# Mutating a helical minibinder against an Oscillospiraceae cupin

The target was a cupin domain-containing protein from Oscillospiraceae, possibly one domain of a longer chain. Its binding site lay mainly across β-strands, where hydrophobic and charged side chains mingled, with loops and a short helical stretch at the edges.

Target sequence: MELKHPVTGRETGGQFSYHLVRVAPGKAIGTHVHQAQLETHEVLAGSGACVSGGVRLDYAPGVVSILPQGELHEVTAGPEGLCLFAKFIPALL

Starting design, a three-helix minibinder of 69 residues: SLMEEFIKAMKEFVKVVRKILKKGRMTKEDREELEKLQKKLTKLRKKIIENEDFSVEDFIKLIRKFFAS

This is the structural model for those sequences.
């Protein structure tokens, strides 16, 4: 899994950050929480799922999700991997 | 331009999120508003990539350039 080509708080004055995220087949971004940020995902390619606040949303190209501040979430990639844009408000990096 | 529309929509998205964070909770109405704005961002991104024959990496570089200036 790799974060690539971020737009960071350096460019945005801390207002948001924007990240290209790739998760390898069968791998996960393990359960975590962002206490300071709202996070969004926009699925670009592949498949997977997000479990947030105990609710599962299947990821496929075109799916979007909004992950509010303080909500635990986990993202898993399907057999073909998962590629998505992640956006953090305020900037994560 | 499509990119100017994208940047404007991104700024509005950020503004709405900052209001939600300040009040400390996200209502159903807030979620619906953000979903509408995010769908607009997605639609504009798809048009920009298609019209310019960009990679997703090219698109991110363009965002960075707009905000870094």
């Amino acid at each position: 899994m790799e974060l690539k080509h971020p737009v960071t708080g350096r460019e945005t004055g801390g207002q948001f950050s924007y990240h290209l995220v790739r998760v390898a087949p069968g791998k996960a971004i393990g359960t975590h929480v962002h206490q300071a940020q709202l996070e969004t995902h926009e699925v670009l390619a592949g498949s997977g799922a997000c479990v947030s606040g105990g609710v599962r949303l299947d990821y496929a190209p075109g799916v979007v999700s909004i992950l509010p501040q303080g909500e635990l979430h986990e993202v898993t990639a399907g057999p073909e991997g998962l590629c998505l844009f992640a956006k953090f408000i305020p900037a994560l990096l | 331009s499509l990119m100017e529309e994208f940047i404007k929509a991104m700024k509005e998205f950020v503004k709405v999120v900052r209001k939600i964070l300040k009040k400390g909770r996200m209502t159903k109405e807030d979620r619906e508003e953000l979903e509408k704005l995010q769908k607009k961002l997605t639609k504009l991104r798809k048009k920009i990539i298609e019209n310019e024959d960009f990679s997703v990496e090219d698109f991110i570089k363009l965002i960075r350039k707009f905000f870094a200036s």

Helix 1 of the binder covered target F16, L38 and I89, helix 2 crossed target I66, V64 and E42, and helix 3 lay over target Y18, L20 and F85. A script chose the mutations, making each set on the best design so far. All structures and binding outcomes here are predictions, with no measurements behind them.

## 1. L21N, E35V, V56P and I60L

Together, L21N, E35V, V56P and I60L were predicted to be advantageous. On helix 1, binder N21 stayed against target Q69 and added a hydrogen bond to the backbone of I89. On helix 3, binder P56 kept valine's contacts with target L20, L44 and F85, while L60 extended its reach to target V7 and H19. Binder V35 only grazed the target. The new bond and broader packing may both have helped, and all four mutations were carried forward.

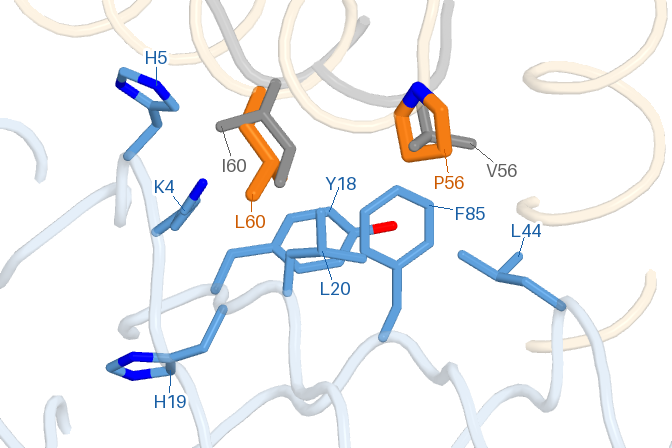
I60L and V56P near target Y18, H19, L20, L44 and F85, with old side chains gray, new ones orange and target residues blue. Each close-up shows one of several predicted models, with close polar atoms joined by dashes; the description keeps to bonds found in a majority of the models.

## 2. K61D and R64K

The helix 3 pair K61D and R64K was predicted to be tolerated, without improvement. Binder D61 hydrogen-bonded to target H5, where lysine had simply rested. Binder K64 lost arginine's bond to the H5 backbone but kept the one to P6 and stayed beside target E11. These exchanges may have balanced out, and neither was kept.

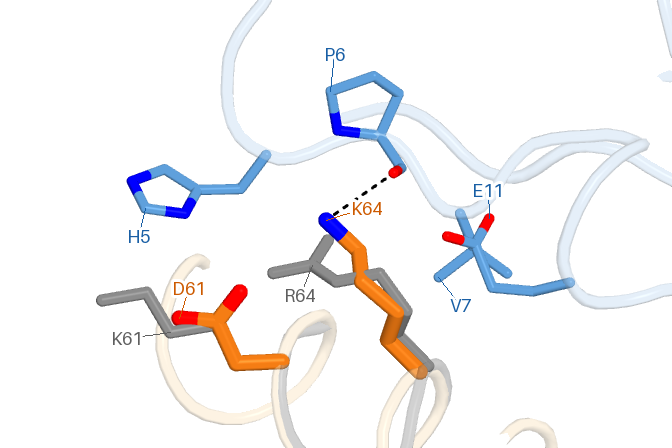
R64K and K61D beside target H5, P6, V7 and E11.

## 3. V17A and T42A

Predicted affinity increased with V17A and T42A. Binder A17 still touched target L38 and I89, and binder A42 still met target E42, though without threonine's hydrogen bond. Elsewhere, binder F13, M26 and K39 gained contacts with target I66, L38 and V64, respectively. Smaller side chains perhaps let helices 1 and 2 settle more snugly. This became the best design so far.

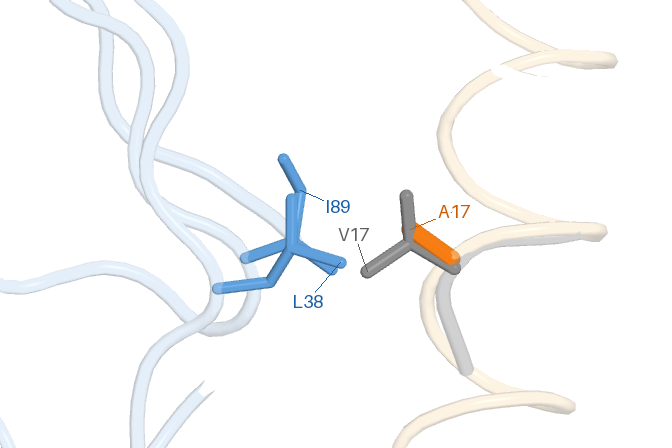
V17A next to target L38 and I89.

## 4. F6L and A17R

Combining F6L and A17R, both on helix 1, was predicted to be severely damaging. No reliable bound arrangement emerged, so the new contacts were unknown. Binder F6 had lain against target Y18, and A17 against L38 and I89. A long, charged arginine probably suited that hydrophobic spot poorly, although losing the aromatic ring could also have mattered.

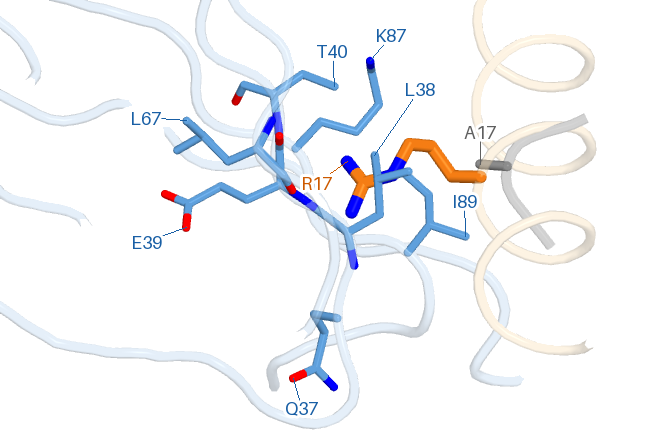
A17R, with the variant laid onto the earlier design's pose, near target L38, T40, K87 and I89.

## 5. N21Q and A42V

The design carrying N21Q and A42V was expected to be a weaker binder. Binder Q21 kept the bond to the target I89 backbone and added one to Q69, while V42 remained against target E42. However, binder F13 lost target I66 and A17 lost L38. The extra bulk may have eased the helices off the surface, outweighing the added hydrogen bonding.

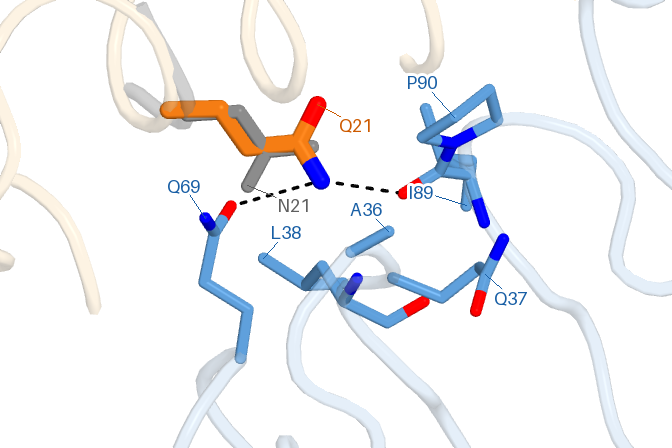
N21Q among target L38, Q69, I89 and P90.

## 6. R45F and K61S

With R45F and K61S, predicted affinity decreased sharply. On helix 2, binder R45 had both leaned on target F85 and formed a salt bridge with E42. Phenylalanine kept F85 and reached Y18, but could not pair with the carboxylate. Binder S61 also let go of target H5. Since aspartate had been tolerated at 61, the lost salt bridge was the likelier cause.

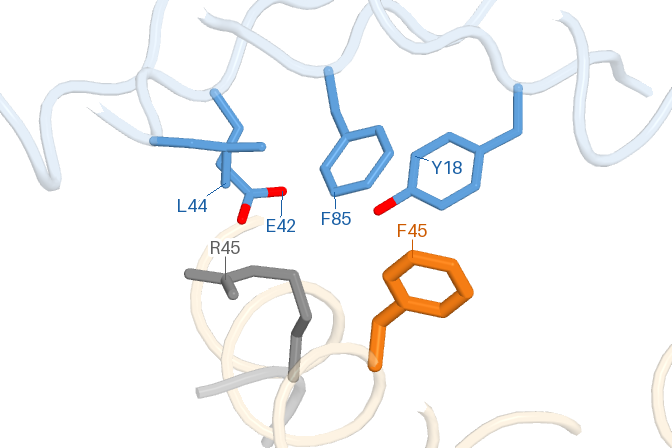
R45F near target Y18, E42, L44 and F85.

## 7. M10Y and A42R

M10Y with A42R was predicted to be very harmful. Binder Y10 met the same target residues as methionine, F16, Y18 and K87, and binder R42 reached past target E42 to G62 without forming a salt bridge. Binder F13, K61 and F67 each lost a contact, suggesting that one or both larger side chains had displaced the bundle.

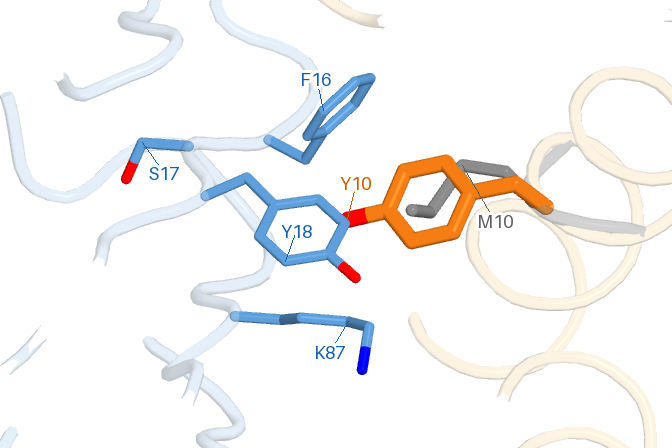
M10Y beside target F16, Y18 and K87.

## 8. M10N and R64A

A weaker binder was expected from M10N and R64A. Binder N10 traded methionine's packing against target F16, Y18 and K87 for a hydrogen bond to K87, while binder Q38 lost its own bond to that lysine. Binder A64 touched target V7 but gave up E11 and the backbone bonds to H5 and P6. Either set of losses could have contributed.

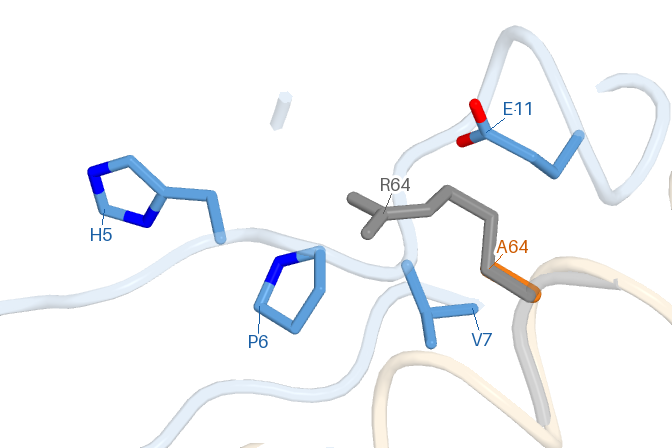
R64A near target H5, P6, V7 and E11.

## 9. M10I and I49S

The pairing of M10I and I49S was predicted to be helpful. Binder I10 preserved the contacts with target F16, Y18 and K87, while position 49 had no lasting contact before or after. Binder Q38 gained a hydrogen bond to the target H41 backbone, but that had also appeared in designs 5 and 7, so the contacts did not clearly explain the gain. Both mutations joined the best design so far.

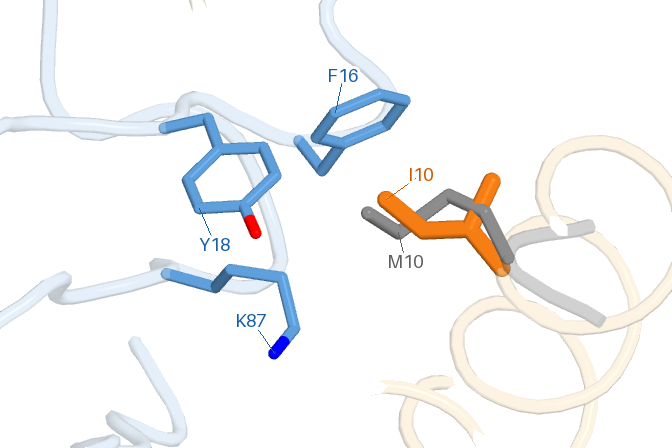
M10I against target F16, Y18 and K87.

## 10. N21Q, L41F, P56D and F67S

Predicted affinity decreased greatly with N21Q, L41F, P56D and F67S. Binder Q21 retained the bond to target I89 but left Q69, and F41 picked up target Y18. Binder D56 put a charge against target L20 and L44 and lost F85, while S67 only brushed E11, T12 and F16 of the target. Making both ends of helix 3 polar plausibly did much of the harm.

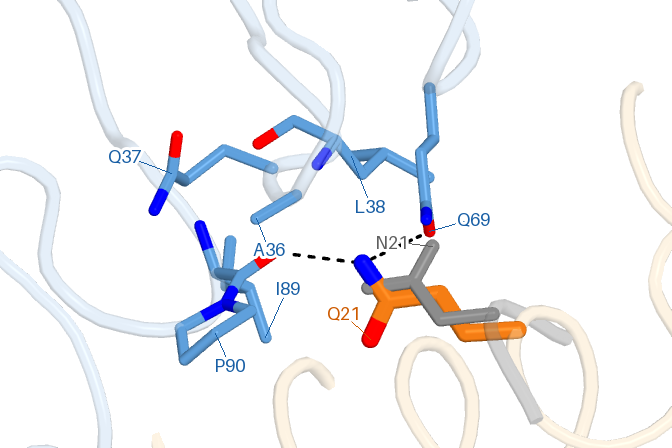
N21Q near target L38, Q69, I89 and P90.

## 11. I10N and R18N

On helix 1, I10N and R18N were predicted to be harmless, though no better, and were not kept. Binder N10 again exchanged packing for a hydrogen bond to target K87, and binder N18 lost arginine's bond to target Q15. The new bond may have compensated in part. The result also pointed toward R64A as the costlier mutation in design 8, although the backgrounds differed.

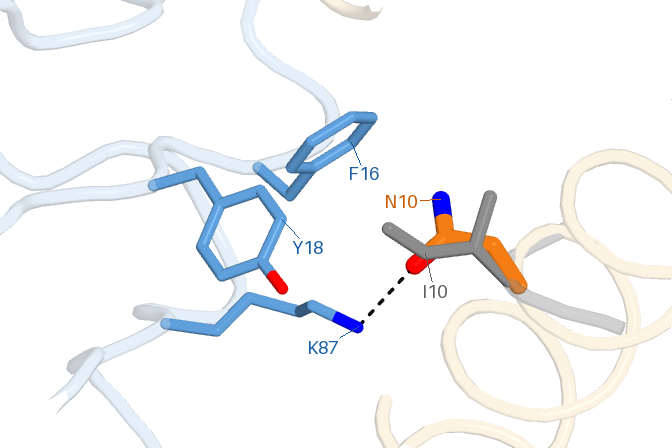
I10N beside target F16, Y18 and K87.

## 12. V14P, F59Y, K61Q and R64E

The set V14P, F59Y, K61Q and R64E was predicted to be highly damaging. Binder P14 still touched target F16 and I89 but lost Q15, and proline tends to distort the middle of a helix. Binder Y59 lost target Y18, Q61 lost H5, and E64 brought a negative charge close to target E11. Helix strain and repulsion were both plausible causes.

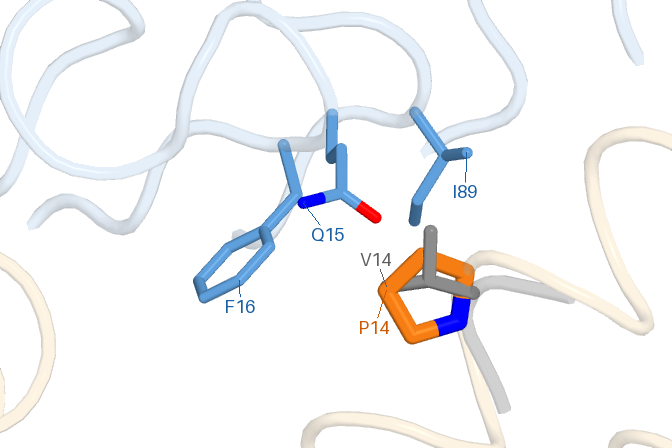
V14P next to target Q15, F16 and I89.

## 13. M26P, V35A, I63F and F67Y

M26P, V35A, I63F and F67Y gave what was expected to be a weaker binder. Binder F63 added target F16 and Y18 to its contact with V7, while A35 and Y67 changed little. In the binder's loop, P26 kept target P68 but lost I66, and nearby binder R31 lost its bond to the I66 backbone, though it gained a salt bridge with target E71. Loosening around I66 may have outweighed the gains.

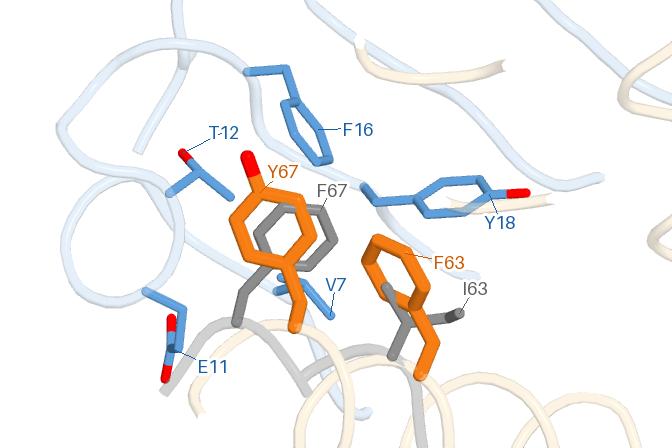
F67Y and I63F near target V7, E11, T12, F16 and Y18.

## 14. F13H and K61R

Predicted affinity was essentially unchanged by F13H and K61R, so neither was carried forward. Binder F13 had touched target L38, T40, I66, K87 and I89, whereas histidine kept only I89. Binder R61 added a hydrogen bond to target H5. That may have offset the loss, but the contacts did not readily explain why shedding so much packing cost so little.

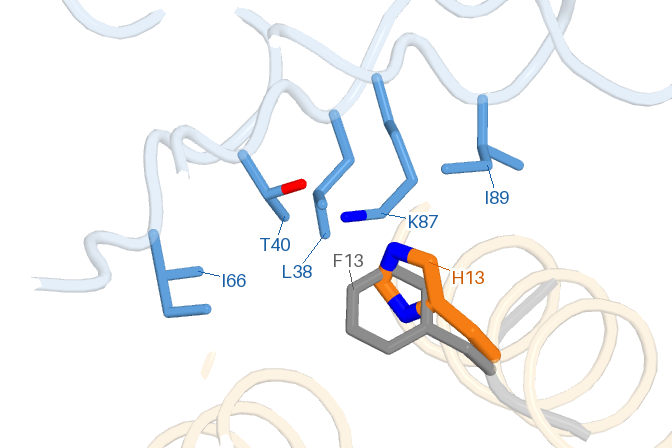
F13H among target L38, T40, I66, K87 and I89.

## 15. R18T, L41Q, A42Y and P56I

A much weaker binder was expected with R18T, L41Q, A42Y and P56I. Binder T18 lost target Q15, Q41 hydrogen-bonded to target K87, and I56 kept proline's hydrophobic partners. Binder Y42 stretched to target G62, as arginine had, and binder Q38 lost its bond to target T40. Bulk at 42 was again a suspect, though never tested alone.

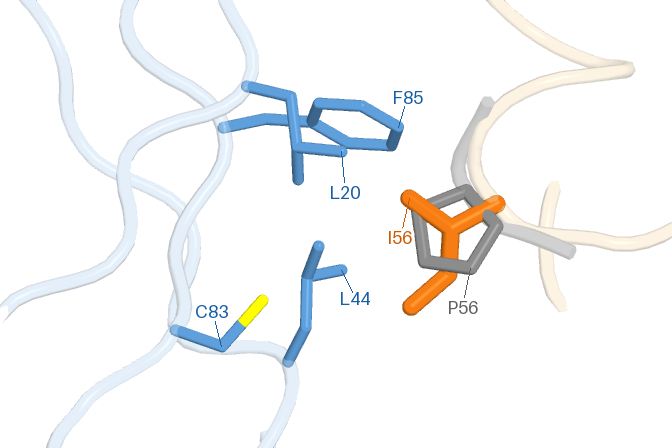
P56I against target L20, L44 and F85.

## 16. R18N, N21L, L41A and R64A

Taken together, R18N, N21L, L41A and R64A were predicted to be harmful. Binder L21 touched target L38, Q69 and I89 but could not make asparagine's backbone hydrogen bond. Binder N18 lost the bond to target Q15, A41 had no stable contact, and A64 only skimmed target E11. As R18N had been tolerated in design 11, the losses at 21 and 64 seemed likelier causes.

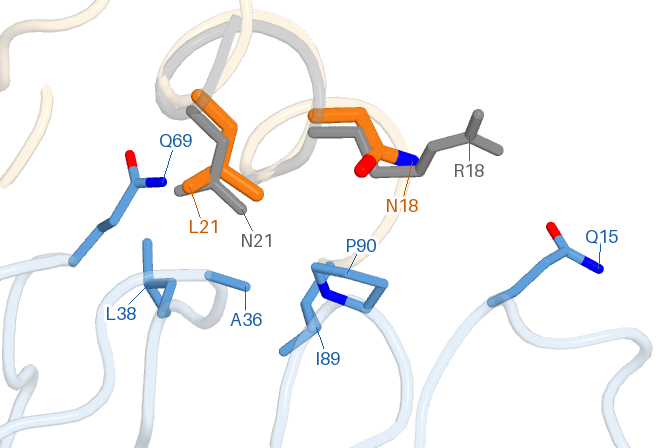
N21L and R18N near target Q15, L38, Q69 and I89.

## 17. V14R and R45D

V14R and R45D were predicted to be severely damaging, and no binding mode could be assigned with confidence. Binder V14 had nestled against target Q15, F16 and I89, a largely nonpolar spot for an arginine. Aspartate at binder position 45 would have replaced the partner of target E42 with a like charge. Either change might have been enough.

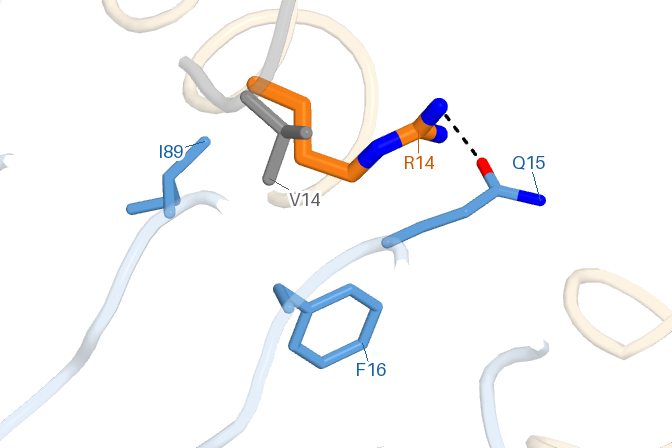
V14R beside target Q15, F16 and I89.

## 18. N21M and R45I

For N21M with R45I, predicted affinity decreased steeply. Binder M21 lay along target Q37, L38 and Q69 without the bond to the I89 backbone. Binder I45 kept target F85 but lost the salt bridge, and a new hydrogen bond from binder Q38 to target E42 did not make up the difference. Hydrophobic contact appeared a poor substitute for these polar interactions.

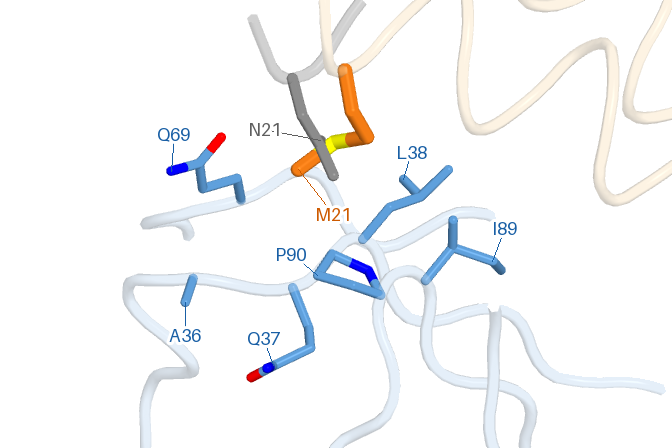
N21M near target Q37, L38, Q69 and I89.

## What the predictions favor

The best overall was design 9, carrying M10I, V17A, L21N, E35V, T42A, I49S, V56P and I60L. It had a confidently modelled interface and was expected to be a much stronger binder than the starting design.

Final design: SLMEEFIKAIKEFVKVARKINKKGRMTKEDREELVKLQKKLAKLRKKISENEDFSPEDFLKLIRKFFAS

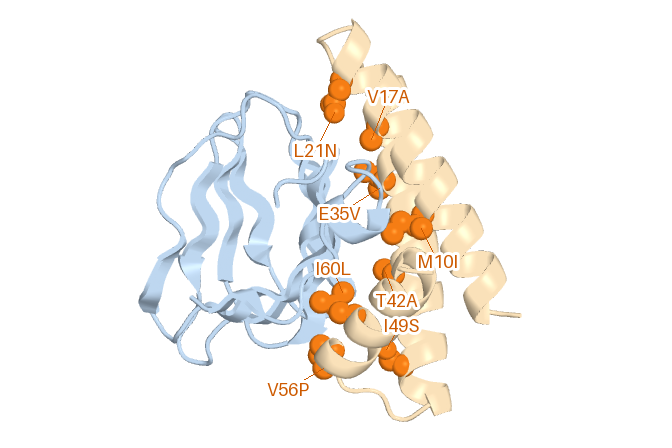
The final complex, with the target pale blue, the binder pale orange and side chains that differ from the start as orange spheres.

Because mutations always came in groups, preferences at single positions remained inferences. The predictions favored a hydrophobic face, with binder V14 on target F16 and I89, P56, F59 and L60 over the target patch of Y18, L20, L44 and F85, and F67 by target F16. Binder M26 and L34 covered target I66. Alanine suited binder positions 17 and 42, and isoleucine suited 10, although asparagine was tolerated there, as was histidine at 13.

The favored polar residues had specific partners: binder R45 with target E42, N21 with the target I89 backbone, and a positive side chain at 64 near target E11. Every design that replaced R45 was predicted to be far weaker. Binder R31, Q38 and E57, never mutated, supplied further bonds to the target's I66 backbone, K87 and R22, respectively.

The predictions argued against bulk at binder positions 17 and 42, charge at 14 or 56, proline within helix 1, and acidic residues facing target E11 or E42. They favored a close hydrophobic fit that left the salt bridge to E42 and the hydrogen bond to the I89 backbone intact.